# Side-chain requirements for a minibinder against a bacterial DUF4440 domain-containing protein

The site on this bacterial DUF4440 domain-containing protein posed a mixed chemical problem. Its β-strands displayed aromatic and aliphatic side chains among positively charged arginines, beside a glycine-containing loop. A binder had to cover nonpolar surface while accommodating charged and polar groups close by.

Target sequence: MTRVTVAALSLVLGTALLAHAQESGLESTIARFAASWNRGDAGTIASFVASAGVSLELDDGPAGPLGSRQAAAALRRMFEGHETVSVRPGTVRIVGGAPQRAYGQLDWRVRARGTTVTERRTVFIALVREPAGWRITHIRLLR

Starting 77-residue minibinder: SEEAAALARIKALLKDLADRLENRAFNAPYYYYNDDDDDDDEDGEEAYQEYLQRLFDALDVVYDLIVFVDALIEAAQ

Folding the sequences together gives this model.
Amino acid sequence: MTRVTVAALSLVLGTALLAHAQESGLESTIARFAASWNRGDAGTIASFVASAGVSLELDDGPAGPLGSRQAAAALRRMFEGHETVSVRPGTVRIVGGAPQRAYGQLDWRVRARGTTVTERRTVFIALVREPAGWRITHIRLLR
Amino acid sequence: SEEAAALARIKALLKDLADRLENRAFNAPYYYYNDDDDDDDEDGEEAYQEYLQRLFDALDVVYDLIVFVDALIEAAQ
């Protein structure tokens, strides 16, 4: 009885530690993505692209799936016309599956260069868990 | 096996459903709810987020079912 109870608790604890590690890695990835977006650092953002590529839905229309180099070029074009005021992580949700998937949103406060009008945009992202960590499969700018 | 083939067809249907739910999440009418000058912006954002969470709840179930079906396919080999 006591030995079976200890074994069951050990299995439950091991499972909880793995789930926590996955959630922590996702939060870290979202924070790094948000910081890179805040800087307009297209190259660093592109380093989060999934091995199968990323689909982009920016103001110039849908593209993809794109590799890291093409994604960086597209994001660089987008950032050239805009000045970021702030980026805040928003909703984050992990869903099941193998590989696991997640969805996140960023609150992007931004203005067109040469103006003082600040807009709020939502950056909607989808991610997949790869062996090296969480990677981005989709980026969509909402209005 | 015949069993594994039937389960593979079920998995394909579940993957299609997951794709449709994901597309609904990405295509949800976000802009309808976020007019800066409207008192309804708070209620609209809340409604959008509730709708989005229901889609994620459904996706979670569908992806869990896919994992389960994969386990059944493996067992049928």

All structures and binding outcomes described here were computed, and none was measured. A script chose the mutations, and each candidate was built on and compared with the baseline, the best design up to that point. Mutated positions belong to the binder, and residues numbered 91 or higher belong to the target.

## 1. Position 56

Mutating F to E at position 56, in helix 2, caused a large predicted loss. F56 had rested against target R93, Y103 and F124, and without it the binder could not be placed reliably. Although glutamate can pair with arginine, it was probably a poor substitute for a ring lying against aromatic neighbours.

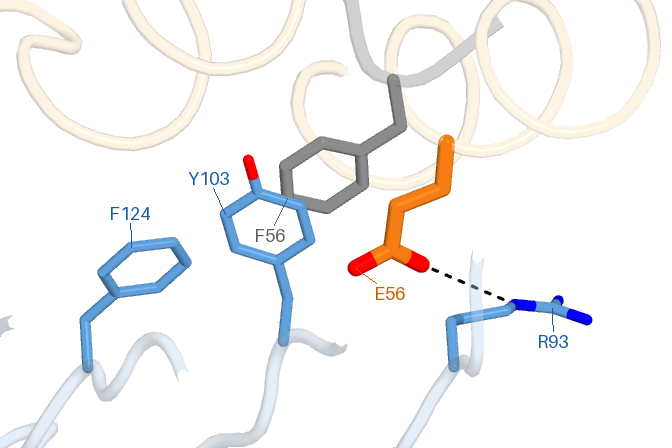
F to E at position 56 beside target R93, Y103 and F124, with the old side chain gray, the new one orange and target residues blue. Throughout, dashed lines are the polar contacts of just the one model drawn; some don't hold up in repeat predictions, and the text doesn't count them.

## 2. Positions 34 and 49

N to W at position 34 and Q to I at position 49 made a much poorer predicted binder, with no dependable binding mode. Loop residue N34 had no lasting target contact, whereas Q49 in helix 2 had hydrogen-bonded to target T91 and Q105. Isoleucine cannot form those bonds, a plausible cause, although the tryptophan may also have contributed.

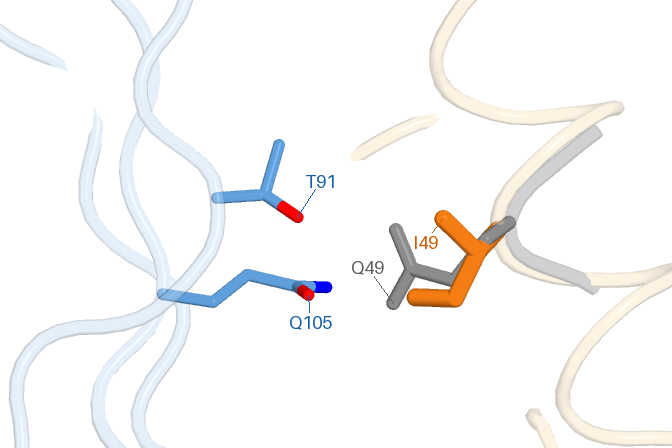
Q to I at position 49 near target T91 and Q105, with the candidate overlaid on the earlier pose.

## 3. Position 60

A large predicted loss followed D to Y at position 60, in helix 2. D60 had formed a salt bridge with target R93, touched V95 and hydrogen-bonded to the G96 backbone. The candidate yielded no convincing complex, suggesting that a bulky, neutral ring fitted poorly where the strand met the loop.

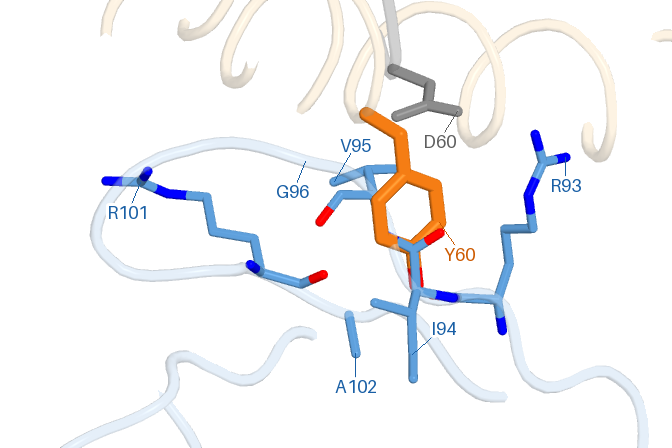
D to Y at position 60 near target R93, V95 and G96, overlaid on the earlier pose.

## 4. Position 22

With E to R at position 22, in helix 1, the candidate was a far poorer predicted binder. E22 had lain against target Y103 and hydrogen-bonded to it, but the mutation left the binder's placement uncertain. Arginine replaced an acceptor with a longer, positive donor, which probably suited neither that bond nor the arginine-rich surroundings.

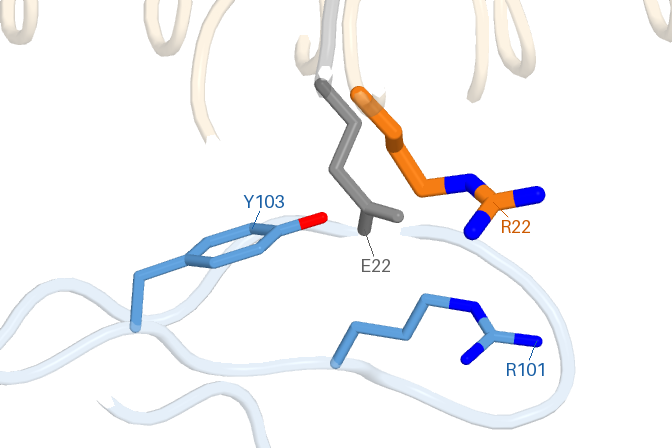
E to R at position 22, with target R101 and Y103.

## 5. Positions 25, 49, 57 and 60

This candidate combined A to V at position 25, Q to W at position 49, D to Q at position 57 and D to E at position 60, for a large predicted loss. A25 had only grazed target F124, but Q49 had bonded to T91 and Q105, and both aspartates had paired with R93. No reliable complex emerged. Disturbing these polar contacts along helix 2 was a likely cause, though no single mutation could be blamed.

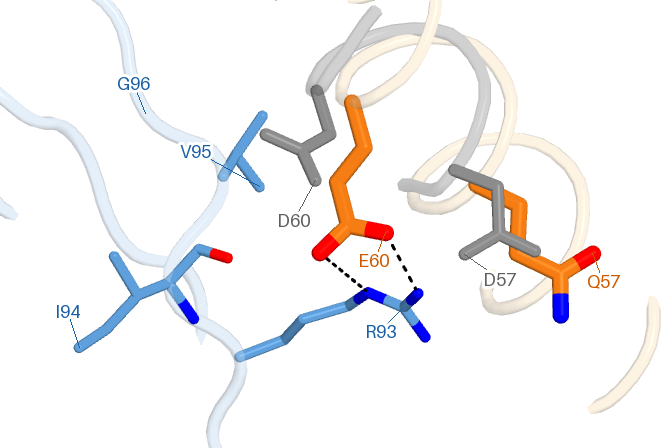
D to E at position 60 and D to Q at position 57, with target R93, V95 and G96.

## 6. Position 25

A to L at position 25, in helix 1, gave a predicted loss. Leucine packed against target Y103 and F124, where alanine had scarcely reached F124. However, binder F56 lost its contact with F124, and Q49 lost its bond to target Q105. The added bulk apparently came at the expense of existing contacts.

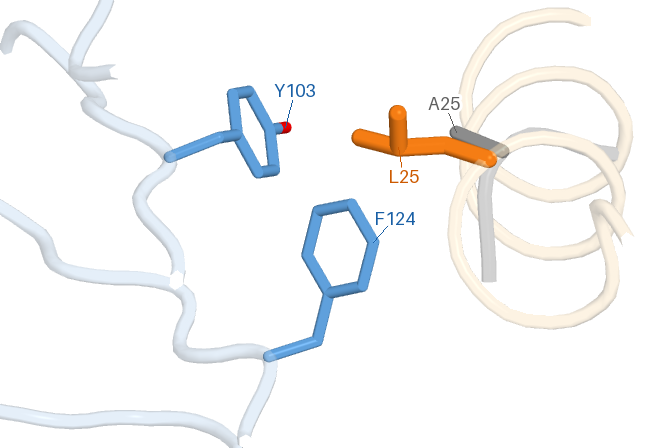
A to L at position 25, with target Y103 and F124.

## 7. Positions 26 and 52

Pairing F to E at position 26 with L to M at position 52 produced a much poorer predicted binder. F26 in helix 1 had covered target F124, A126, H138 and R140, while L52 met F124 from helix 2. The candidate had no well-defined placement. Methionine is a conservative replacement, so putting a charge in place of the ring seemed the likelier cause.

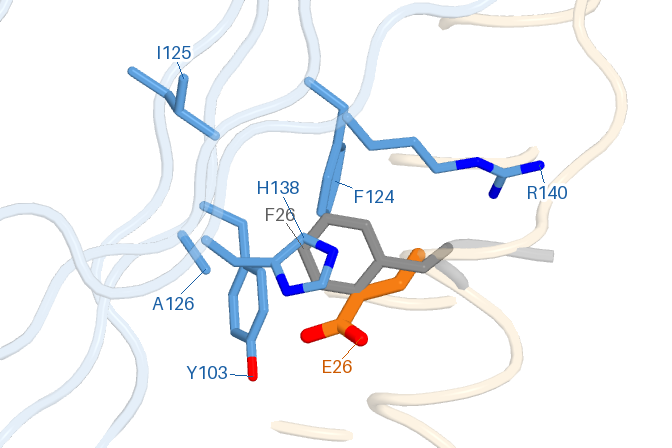
F to E at position 26, with target F124, A126, H138 and R140.

## 8. Positions 26, 31, 52 and 59

F to M at position 26, Y to F at position 31, L to R at position 52 and L to A at position 59 together brought a large predicted loss. Y31 had merely brushed target R143, but F26 and L52 had contacted F124, and L59 had contacted Y103. Thinning this nonpolar layer and inserting a positive charge may explain why no credible complex was found.

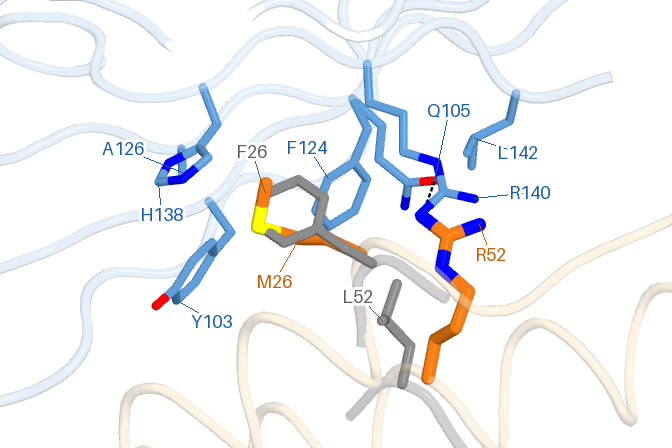
F to M at position 26 and L to R at position 52, with target Y103, F124 and R140.

## 9. Positions 30, 31, 34 and 64

Y to D at position 30, Y to E at position 31, N to P at position 34 and D to N at position 64 together brought a predicted gain. D30 formed a salt bridge with target R143, replacing tyrosine contacts with T122, L142 and R143. In helix 2, N64 hydrogen-bonded to the target G97 backbone, which aspartate had only skimmed. Neither E31 nor P34 contacted the target consistently.

Elsewhere, D60 lost its salt bridge with target R93, and Y63 its packing against G97. The new polar contacts may have outweighed these losses, but none was tested alone. This candidate replaced the starting design as the baseline.

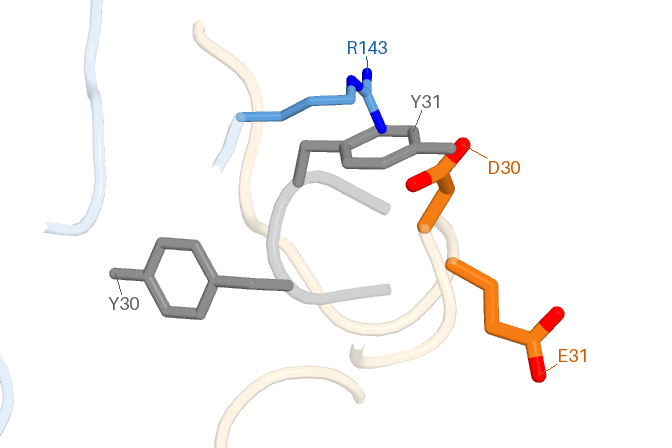
Y to D at position 30 and Y to E at position 31 near target R143, with the old binder overlaid on the new pose.

## 10. Positions 22, 33, 36 and 59

Combining E to S at position 22, Y to F at position 33, D to E at position 36 and L to R at position 59 gave a far poorer predicted binder that could not be positioned with confidence. Loop residues Y33 and D36 had made little or no target contact, whereas E22 and L59 had both leaned on target Y103. A short serine and a charged arginine probably served that ring poorly.

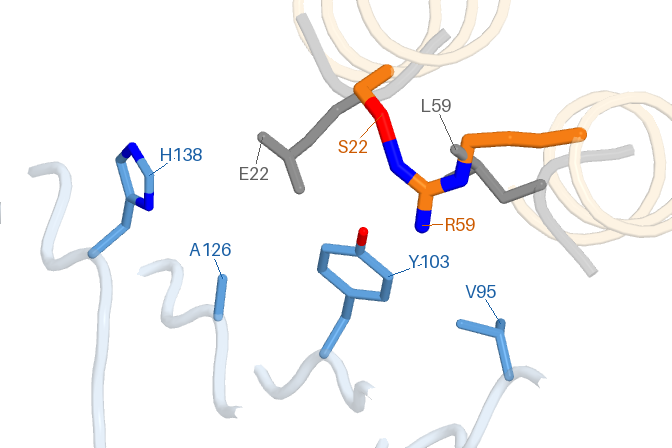
L to R at position 59 and E to S at position 22 near target V95, Y103 and H138, overlaid on the earlier pose.

## 11. Positions 22 and 49

E to I at position 22 with Q to H at position 49 led to a large predicted loss, and the binding mode became uncertain. Isoleucine could not keep the hydrogen bond to target Y103, and histidine may not have reproduced glutamine's bond to T91. The result fitted a preference for glutamate at position 22 without isolating it.

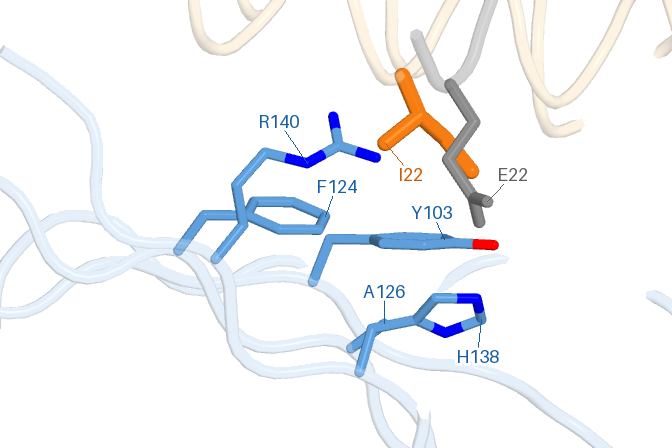
E to I at position 22, with target Y103, F124 and H138.

## 12. Position 53

The candidate carrying Q to D at position 53, in helix 2, was a poorer predicted binder. Q53 had hydrogen-bonded to target R93, which the shorter aspartate hardly reached. A complementary charge apparently could not make up for the lost bonding geometry.

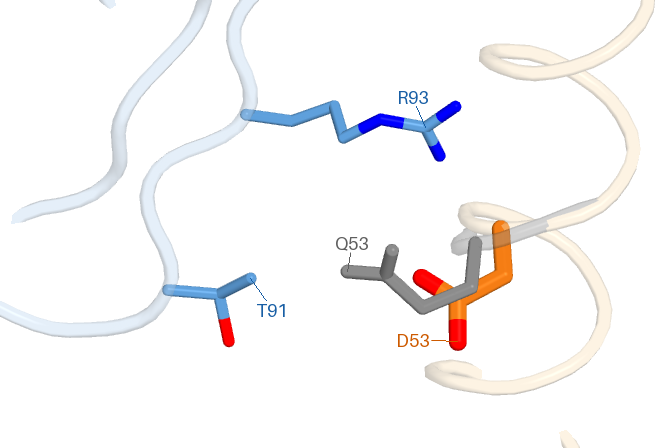
Q to D at position 53, with target T91 and R93.

## 13. Positions 48 and 63

Y to L at position 48 and Y to W at position 63, both in helix 2, resulted in a predicted loss. Leucine gave up the hydrogen bond to target Q105 and only grazed T122. Tryptophan kept contact with target R101 and lay against G96 and G97, but lost tyrosine's packing against V95 and bond to Y103. The missing hydroxyl at either position could have mattered.

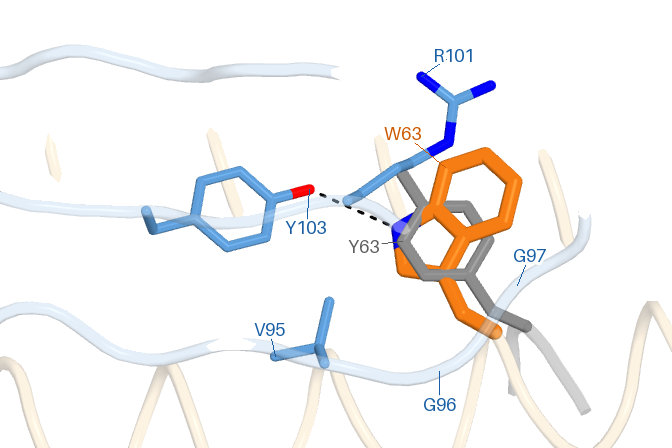
Y to W at position 63, with target V95, G96, G97, R101 and Y103.

## 14. Positions 22, 23, 48 and 59

With E to L at position 22, N to L at position 23, Y to K at position 48 and L to H at position 59, the predicted loss was large. The binder adopted a different pose, in which L22 and H59 met target F124 instead of Y103. L22 also touched L142 and H59 hydrogen-bonded to R140, while L23 and K48 had no stable partner. These contacts apparently did not compensate for those lost at target Y103 and Q105.

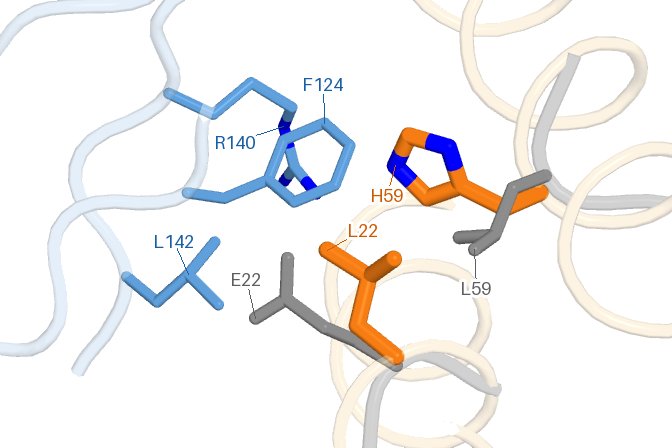
E to L at position 22 and L to H at position 59 near target F124, R140 and L142, with the old binder overlaid on the new pose.

## 15. Positions 23 and 30

N to E at position 23 and D to Y at position 30, both in helix 1, made a better predicted binder. N23 had lacked a steady partner, whereas E23 formed a salt bridge with target R140. The restored Y30 gave up the salt bridge with R143 and made no consistent contact. The new charge pair was the more plausible source of the gain, and both mutations entered the baseline.

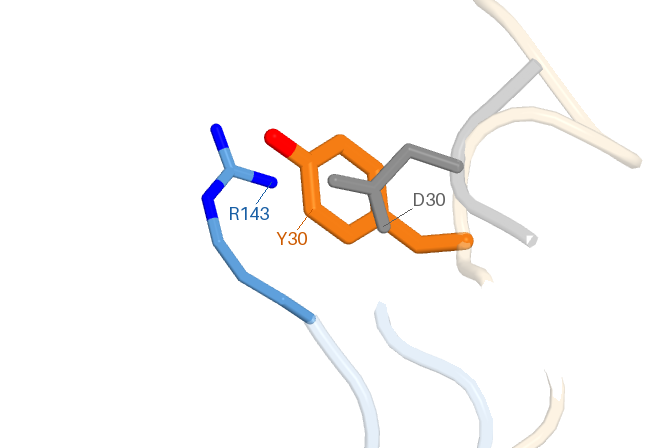
D to Y at position 30, with target R143.

## 16. Positions 34 and 53

P to Q at position 34 and Q to W at position 53 made a much poorer predicted binder. Tryptophan lay against target R93 in place of glutamine's hydrogen bond, Q34 brushed R143, and binder Y30 gained contact with L142. As in candidate 12, losing the bond to R93 may have hurt, but the contacts did not explain the size of the loss.

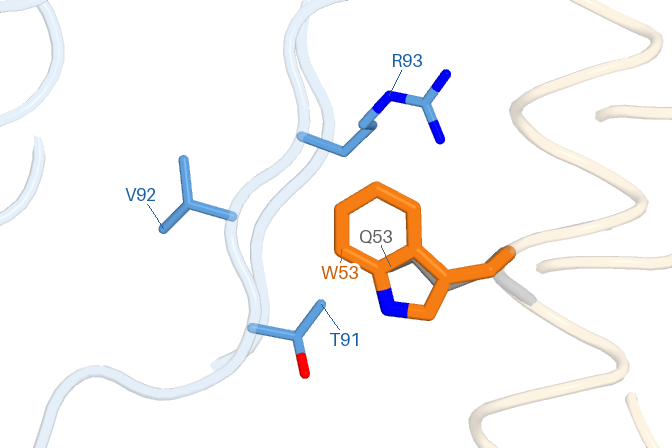
Q to W at position 53, with target T91, V92 and R93.

## 17. Positions 27, 33, 64 and 67

Together, N to E at position 27, Y to R at position 33, N to S at position 64 and V to D at position 67 caused a large predicted loss. The hydrogen bonds from N27 to target R140 and from N64 to the G97 backbone disappeared. R33 gained bonds to target T122 and the R143 backbone, while D67 stayed against G97 and traded packing against A98 for a backbone hydrogen bond. The asparagine bonds or valine's nonpolar surface may have been worth more than their replacements.

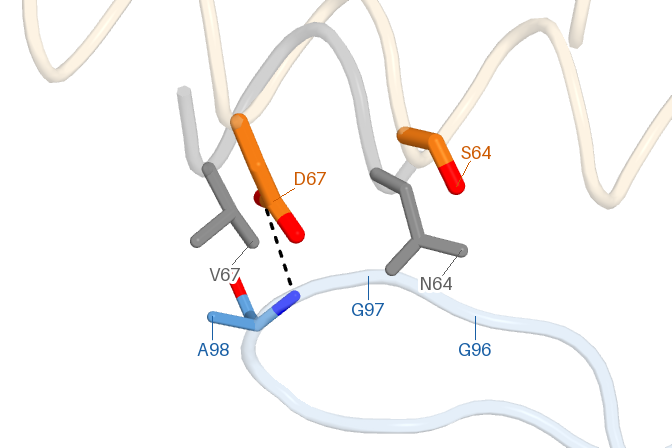
V to D at position 67 and N to S at position 64, with target G96, G97 and A98.

## 18. Position 29

Mutating P to H at position 29, in helix 1, gave a predicted gain and was carried forward. Proline had made no persistent target contact, whereas histidine settled against target L142, as did the neighbouring Y30. The gain may have reflected better coverage of that leucine, removal of proline's constraint on the helix, or both.

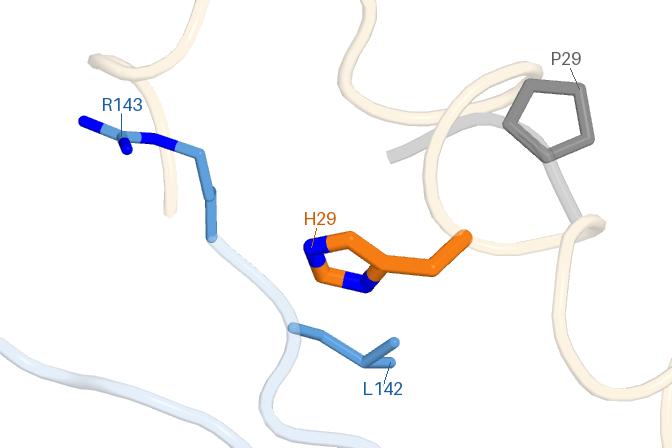
P to H at position 29, with target L142 and R143.

## The resulting design and the target's preferences

Candidate 18 was the best design overall and a far better predicted binder than the start, with a confidently modelled interface. It retained N to E at position 23, P to H at position 29, Y to E at position 31, N to P at position 34 and D to N at position 64.

Final sequence: SEEAAALARIKALLKDLADRLEERAFNAHYEYYPDDDDDDDEDGEEAYQEYLQRLFDALDVVYNLIVFVDALIEAAQ

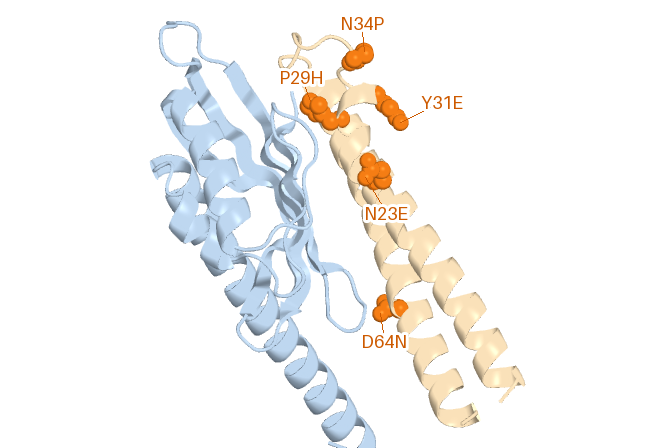
The final complex, with the target pale blue, the binder pale orange and side chains that differ from the start as orange spheres.

The predictions favored a nonpolar centre, with binder F26, L52, F56 and L59 covering target Y103 and F124, and glutamate at position 22 bonding to Y103. At the edges, the rings of H29 and Y30 covered target L142, while D60, Y63, N64 and V67 met the stretch from V95 to R101. Acidic E23, D36 and D57 paired with target R140, R143 and R93, respectively, and neutral Y48, Q49 and Q53 supplied hydrogen bonds across T91, R93 and Q105. Single mutations supported E22, A25, H29, Q53, F56 and D60 over the alternatives tried, whereas the other preferences rested on contacts and combined mutations.

The predictions disfavored charge in the nonpolar centre, extra bulk at positions 25 and 60, and most replacements of hydrogen-bonding residues with hydrophobic ones. They favored keeping the centre intact and extending its rim, with acidic side chains placed where they could reach a target arginine without sacrificing an existing bond.